# Substitutions in a nanobody against an excisionase-family protein

The target is a DNA binding domain-containing protein of the excisionase family, from Paenibacillaceae.

Target sequence: MSLSEKNLLTVKEARSELFDNAISEYKLYEMLRQGELPAVKVGAKYLLRRSSIIEWMAAQEQSALAGK

Starting nanobody, numbered sequentially along the chain: QVQLQESGGGLVQAGGSLRLSCAASGRTDSLSNMGWFRKAPGKEREFVAAILLIFNRTYYADSVKGRFAFSRDNAKNTVYLQMNSLKPEDTAVYYCVASDSFMASLVKDNSYDYWGQGTQVTVSS

Here is the predicted structure of the unmutated complex.
């Protein structure tokens, strides 16, 4: 990851930069409230660490294909 | 509460192409996944392709990789399955599927809460 890239992202920034605006904002907040995404809550705001989300995504993709 | 409606099935000669469509309606902003399964006579339901919406990433069964392409029209809550280089073995009823739940597996049929009625694809030799 480039040193110039922002590492802590708001929900809007993460949705556009990490999730390609594919998931609805409603669903993203629901996942955050349920603790399904790595995030830090600071007051009323969620902050998502870019590096943690990238690692989480890789782990979830492996799990999503596990099965038969 | 999501309803799925497939279209685009039919009869095609081996080597040919078809495009399946699936329109989703209802509470579609709650969806985590959409995909396609198929069932041939005498066989179990088989995973074909799916999108995990949070990653905007598509996944394919090995038997269709390189021949089928999944796509999505974000504005219409519609997904497509472009099926190229069709083989008689692809003959099946194709089902559009979706789930509200963030889940561990895309390849298991019991992971999906919503199922379309199915559309018949027949590939003649």

All structures and binding effects here were computed, not measured.

## 1. I54→Y and Y59→H

With I54→Y and Y59→H in CDR2, the mutant ranked lower than the starting design. Binder I54 had sat among the target's hydrophobic F19, I23, M31, L37 and W56, while binder Y59 had hydrogen-bonded to target E61 and rested against L65. The mutant could not be placed reliably, so either substitution may have been responsible.

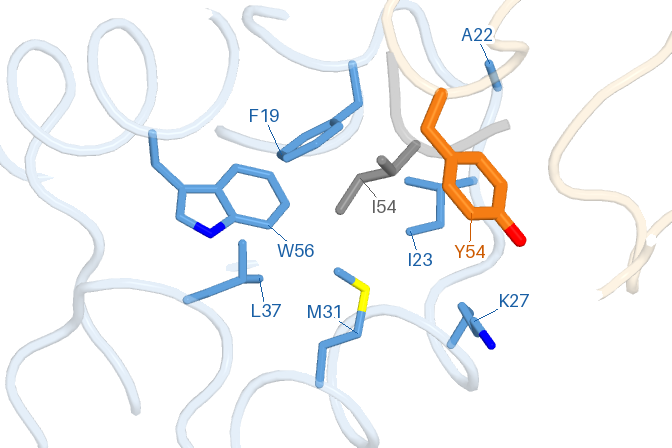
I54→Y, with the old side chain in gray, the new one in orange, and target residues including F19, I23, M31 and W56 in blue. Each close-up shows one of several predicted models, with close polar atoms joined by dashes; the text follows the consensus of the predictions, so the two can differ.

## 2. R27→G

R27→G in CDR1 left predicted affinity about the same and was not kept. The arginine had only grazed target Y26, and glycine made no lasting contact, so there was apparently little to lose.

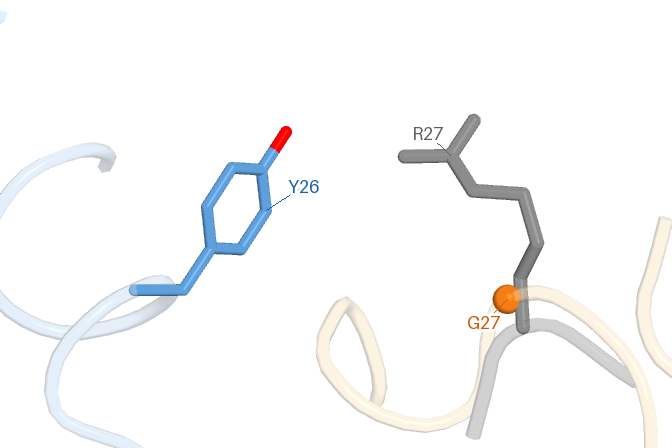
R27→G beside target Y26.

## 3. D29→T, L53→Q and F102→E

Combining D29→T, L53→Q and F102→E, one in each CDR, produced a near tie, and the starting design stayed. T29 lost the aspartate's contacts with target S24 and Y26, while Q53 gained a hydrogen bond to the backbone of target A22. E102 gave up target W56 and Q60 for a salt bridge to K27, but lay near the target's like-charged E36. Binder S32 also lost its hydrogen bond to target K27. Gains and losses plausibly cancelled.

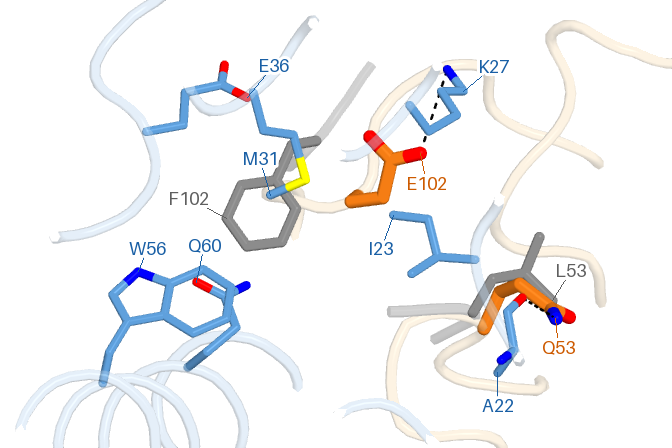
F102→E and L53→Q with target A22, K27, M31, E36 and W56.

## 4. I54→K, F55→L and L106→I

The mutant carrying I54→K and F55→L in CDR2 and L106→I in CDR3 came out behind in the prediction, without a dependable pose. Binder F55 had lain against target W56, M57, Q60 and E61, and binder L106 against target A64. Burying lysine's charge in the hydrophobic patch could have been costly, though that substitution was not tested alone.

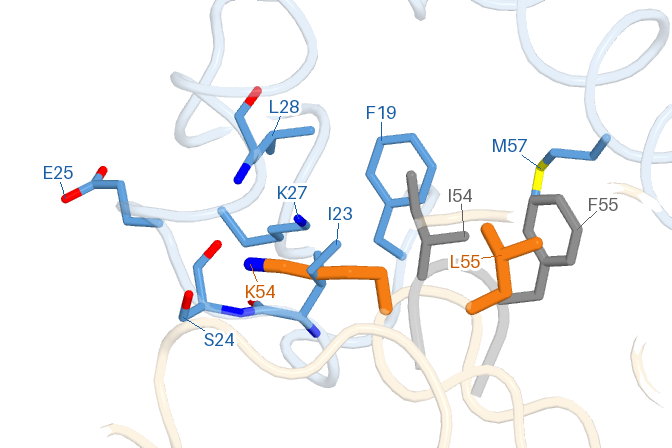
I54→K and F55→L laid onto the earlier design's pose, with target F19, I23, L28 and M57.

## 5. L52→P, F55→E and S105→R

Predicted affinity fell with L52→P, F55→E and S105→R. Binder L52 had only brushed target A64, and S105 in CDR3 had hydrogen-bonded to the backbone of target A66. No convincing complex emerged. Proline may have distorted CDR2, or E55 may have been repelled by target E61.

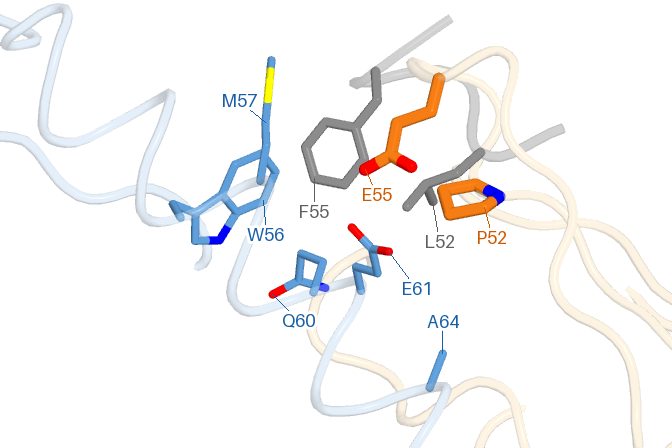
F55→E and L52→P with target W56, M57, Q60, E61 and A64.

## 6. S32→D and S105→D

Introducing S32→D in CDR1 and S105→D in CDR3 lowered the ranking. Both serines had made hydrogen bonds, to target K27 and the backbone of target A66 respectively. Aspartate might seem a good partner for lysine, but it is costly to strip of water and cannot donate a hydrogen bond as serine does. With the mutant's placement uncertain, the cause remained open.

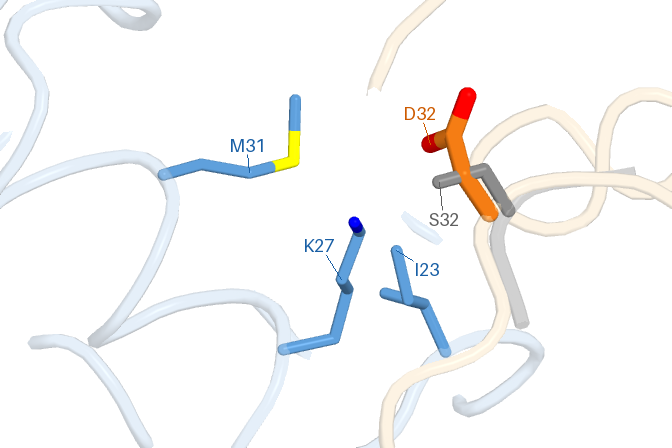
S32→D near target I23, K27 and M31.

## 7. I54→S

On its own, I54→S ranked lower than the starting design and gave no reliable pose. A small polar serine probably could not cover the patch around target F19, I23 and W56 as isoleucine had. This single substitution tied a predicted loss directly to binder position 54.

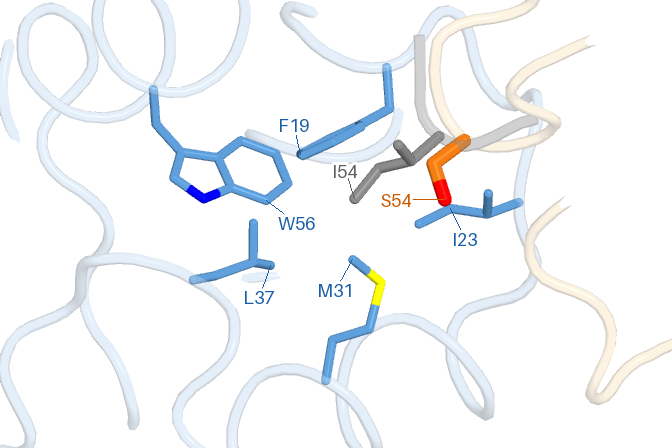
I54→S among target F19, I23, M31, L37 and W56.

## 8. F102→Y, A104→W and V107→P

The ranking hardly moved with F102→Y, A104→W and V107→P in CDR3, so none was adopted. Y102 stayed against target M31 and hydrogen-bonded to Q60, but no longer leaned on W56. Despite its bulk, W104 only skimmed target A64, as alanine had, and P107 lost the valine's contact with target G67.

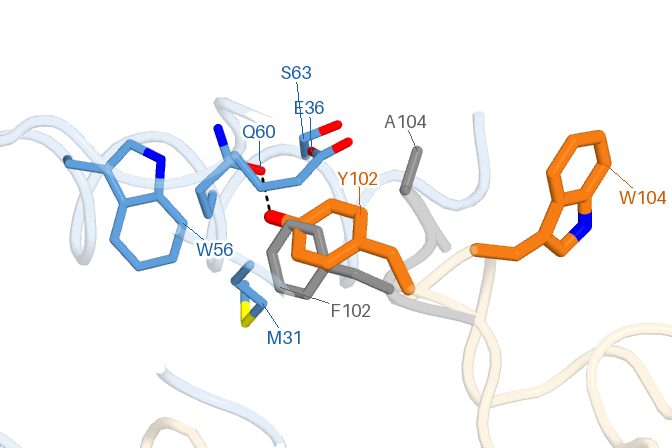
F102→Y and A104→W with target M31, W56, Q60 and S63.

## 9. Y59→G, F102→L and V107→I

Together, Y59→G, F102→L and V107→I came out behind in the prediction, and no pose could be trusted. Glycine removed the ring that had met target E61 and L65, while leucine replaced the one against target M31, W56 and Q60. Either loss seemed a likelier cause than the modest change beside target G67.

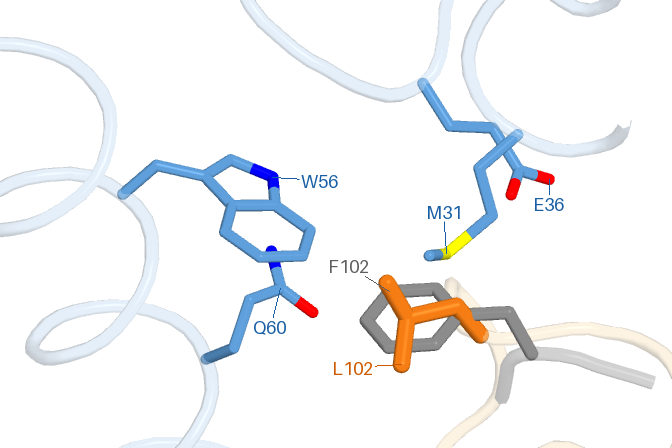
F102→L with target M31, E36, W56 and Q60.

## 10. L52→I and A104→S

Predicted affinity rose with L52→I in CDR2 and A104→S in CDR3, making this the best design so far. Both positions were only at the edge of contact with target A64, before and after, and binder L106 ceased to rest on that residue. The contacts did not explain the gain.

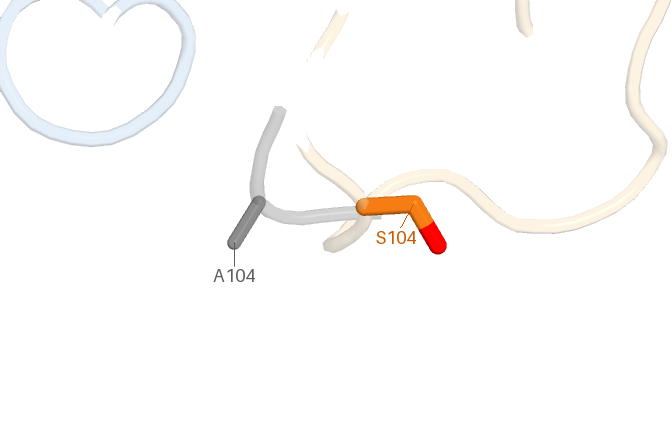
A104→S, with the old binder laid onto the new pose and no target residue close enough to draw.

## 11. I54→F, S99→T and K108→G

Adding I54→F, S99→T and K108→G gave a mutant that ranked lower than mutant 10. F54 kept the isoleucine's hydrophobic partners and also reached target L28, but neighbouring binder F55 lost target W56. In CDR3, G108 gave up the lysine's hydrogen bond to the backbone of target K68, and position 99 stayed out of steady contact. Crowding by the ring or loss of the lysine could explain the drop.

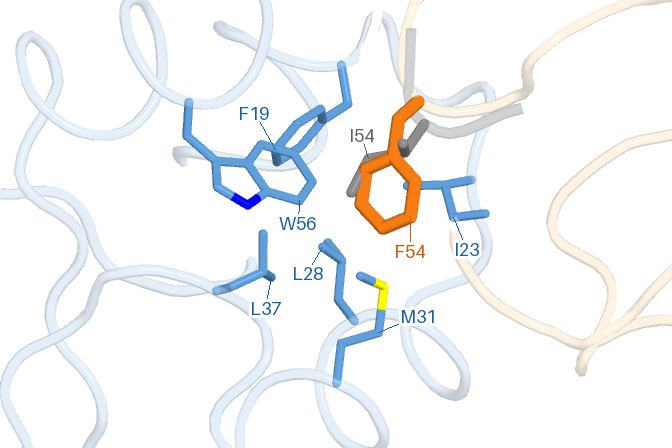
I54→F among target F19, I23, L28, M31, L37 and W56.

## 12. S32→A and Y59→L

The pair S32→A and Y59→L came out far behind mutant 10 in the prediction, with no credible pose. Both substitutions removed hydroxyl groups from residues that had hydrogen-bonded to charged target side chains, K27 and E61 respectively. At least one of these polar contacts, or the tyrosine ring, probably mattered.

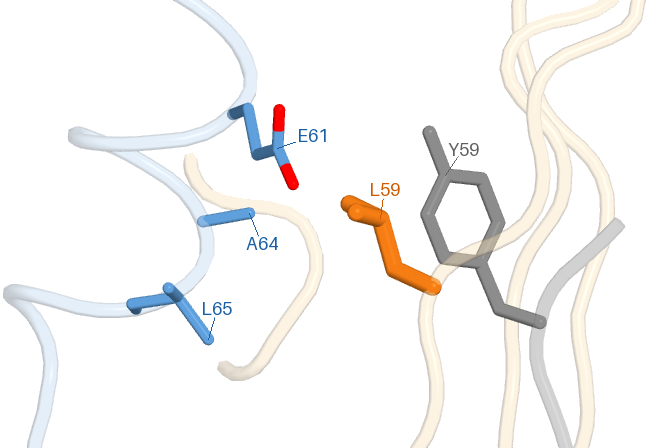
Y59→L with target E61, A64 and L65.

## 13. D100→T, S105→R and V107→L

The CDR3 mutant with D100→T, S105→R and V107→L ranked higher and became the best design so far. T100 preserved a hydrogen bond to target K27, made through the binder's backbone. R105, like the serine in mutant 10, only brushed the target. L107 settled against target K68, whereas valine had merely grazed G67. Leucine's longer reach may have helped, but its effect was not isolated.

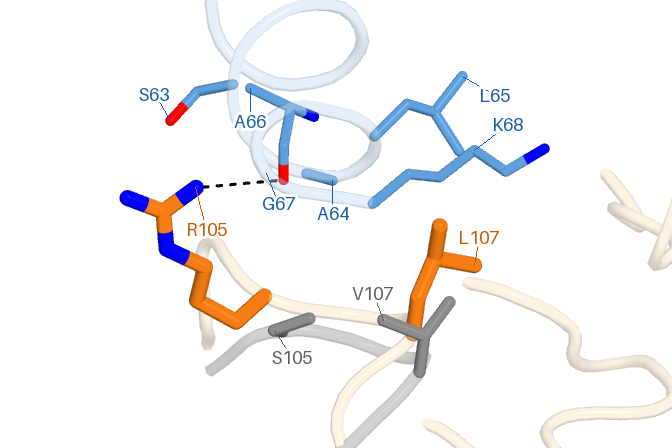
S105→R and V107→L along target residues S63 to K68.

## 14. L53→I

L53→I in CDR2 raised predicted affinity over mutant 13 and was carried forward. Leucine had rested on target I23, and isoleucine met both A22 and I23. Branching closer to the backbone may have fitted this target loop better. Elsewhere, binder L107 gained target L65, while binder I54 lost target L37.

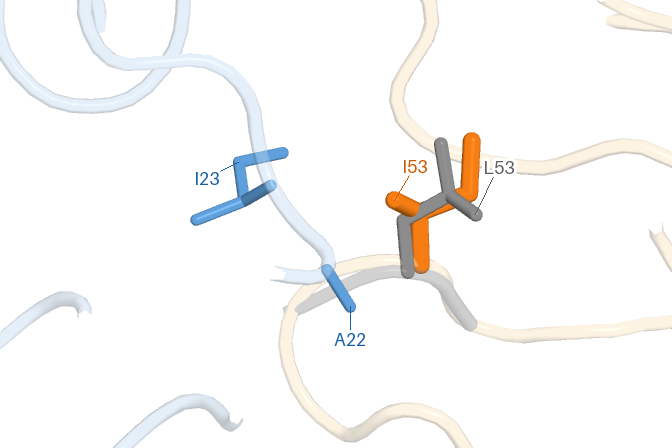
L53→I beside target A22 and I23.

## 15. F55→L, D109→P and Y112→F

With F55→L, D109→P and Y112→F, the mutant came out ahead in the prediction, and all three were kept. L55 retained target M57, Q60 and E61 but not W56, and binder I54 regained target L37. Perhaps the smaller neighbour gave I54 room. CDR3 positions 109 and 112 made no lasting target contact before or after, but could have shaped the loop. The result also suggested that F55→L alone had not caused the drop in mutant 4.

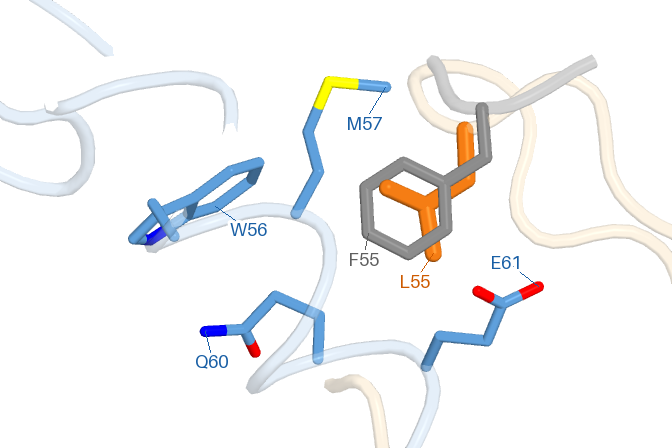
F55→L with target W56, M57, Q60 and E61.

## 16. I52→T, S101→N and L106→G

Predicted affinity fell sharply from mutant 15 with I52→T, S101→N and L106→G, and the binder found no dependable placement. Positions 52 and 101 had made little or no contact, whereas L106 had rested on target A64 and shared a backbone hydrogen bond with it. Glycine may have removed that support and loosened CDR3, although the other substitutions could have contributed.

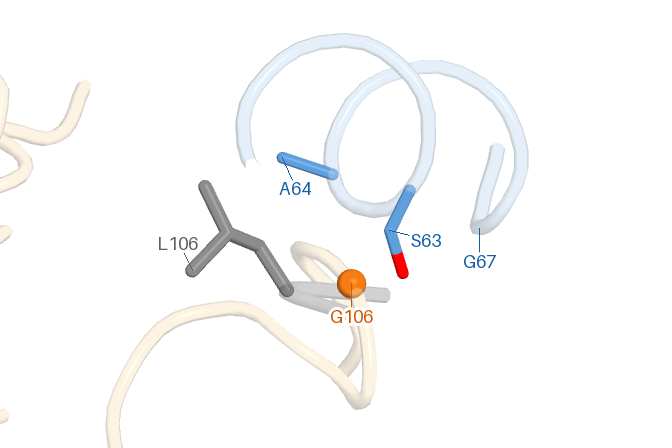
L106→G near target S63, A64 and G67.

## The resulting design and what the predictions favor

Mutant 15 was the best overall, ranking far higher than the start, with a confidently predicted interface. It carried L52→I, L53→I, F55→L, D100→T, A104→S, S105→R, V107→L, D109→P and Y112→F.

Final sequence: QVQLQESGGGLVQAGGSLRLSCAASGRTDSLSNMGWFRKAPGKEREFVAAIIIILNRTYYADSVKGRFAFSRDNAKNTVYLQMNSLKPEDTAVYYCVASTSFMSRLLKPNSFDYWGQGTQVTVSS

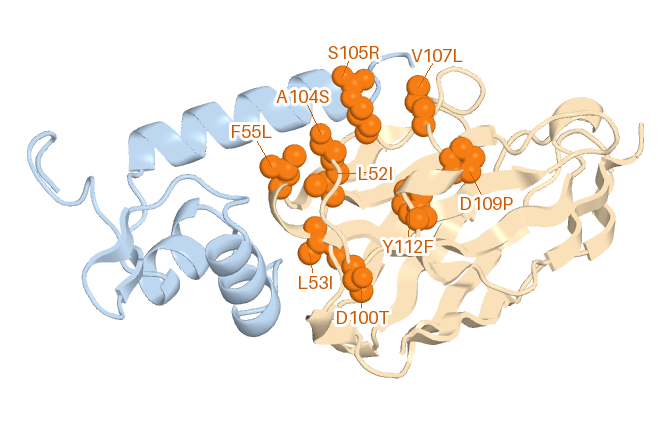
The final complex, with the target in pale blue, the binder in pale orange, and side chains that differ from the start as orange spheres.

The predictions favor an aliphatic centre in CDR2: I53 against target A22 and I23, I54 in the patch formed by target F19, I23, M31, L37 and W56, and L55 along the target helix at M57 to E61. Around it they favor keeping binder R57 for its salt bridge to target E61, aromatic Y59 against target E61 and L65, and the small hydroxyl side chain of S32 at target K27.

In CDR3, the favored design places F102 against target M31 and W56, S104 in hydrogen bonds with target Q60 and S63, and L106, L107 and K108 along the target's C-terminal end. Position 100 bonds through its backbone, which appears to leave more freedom in its side chain.

The clearest thing to avoid is a small polar residue at binder position 54, and mutants with charged or aromatic residues there also ranked lower. So did those replacing S32, Y59 or L106, or putting glutamate at 55, though these warnings rest only on combined substitutions.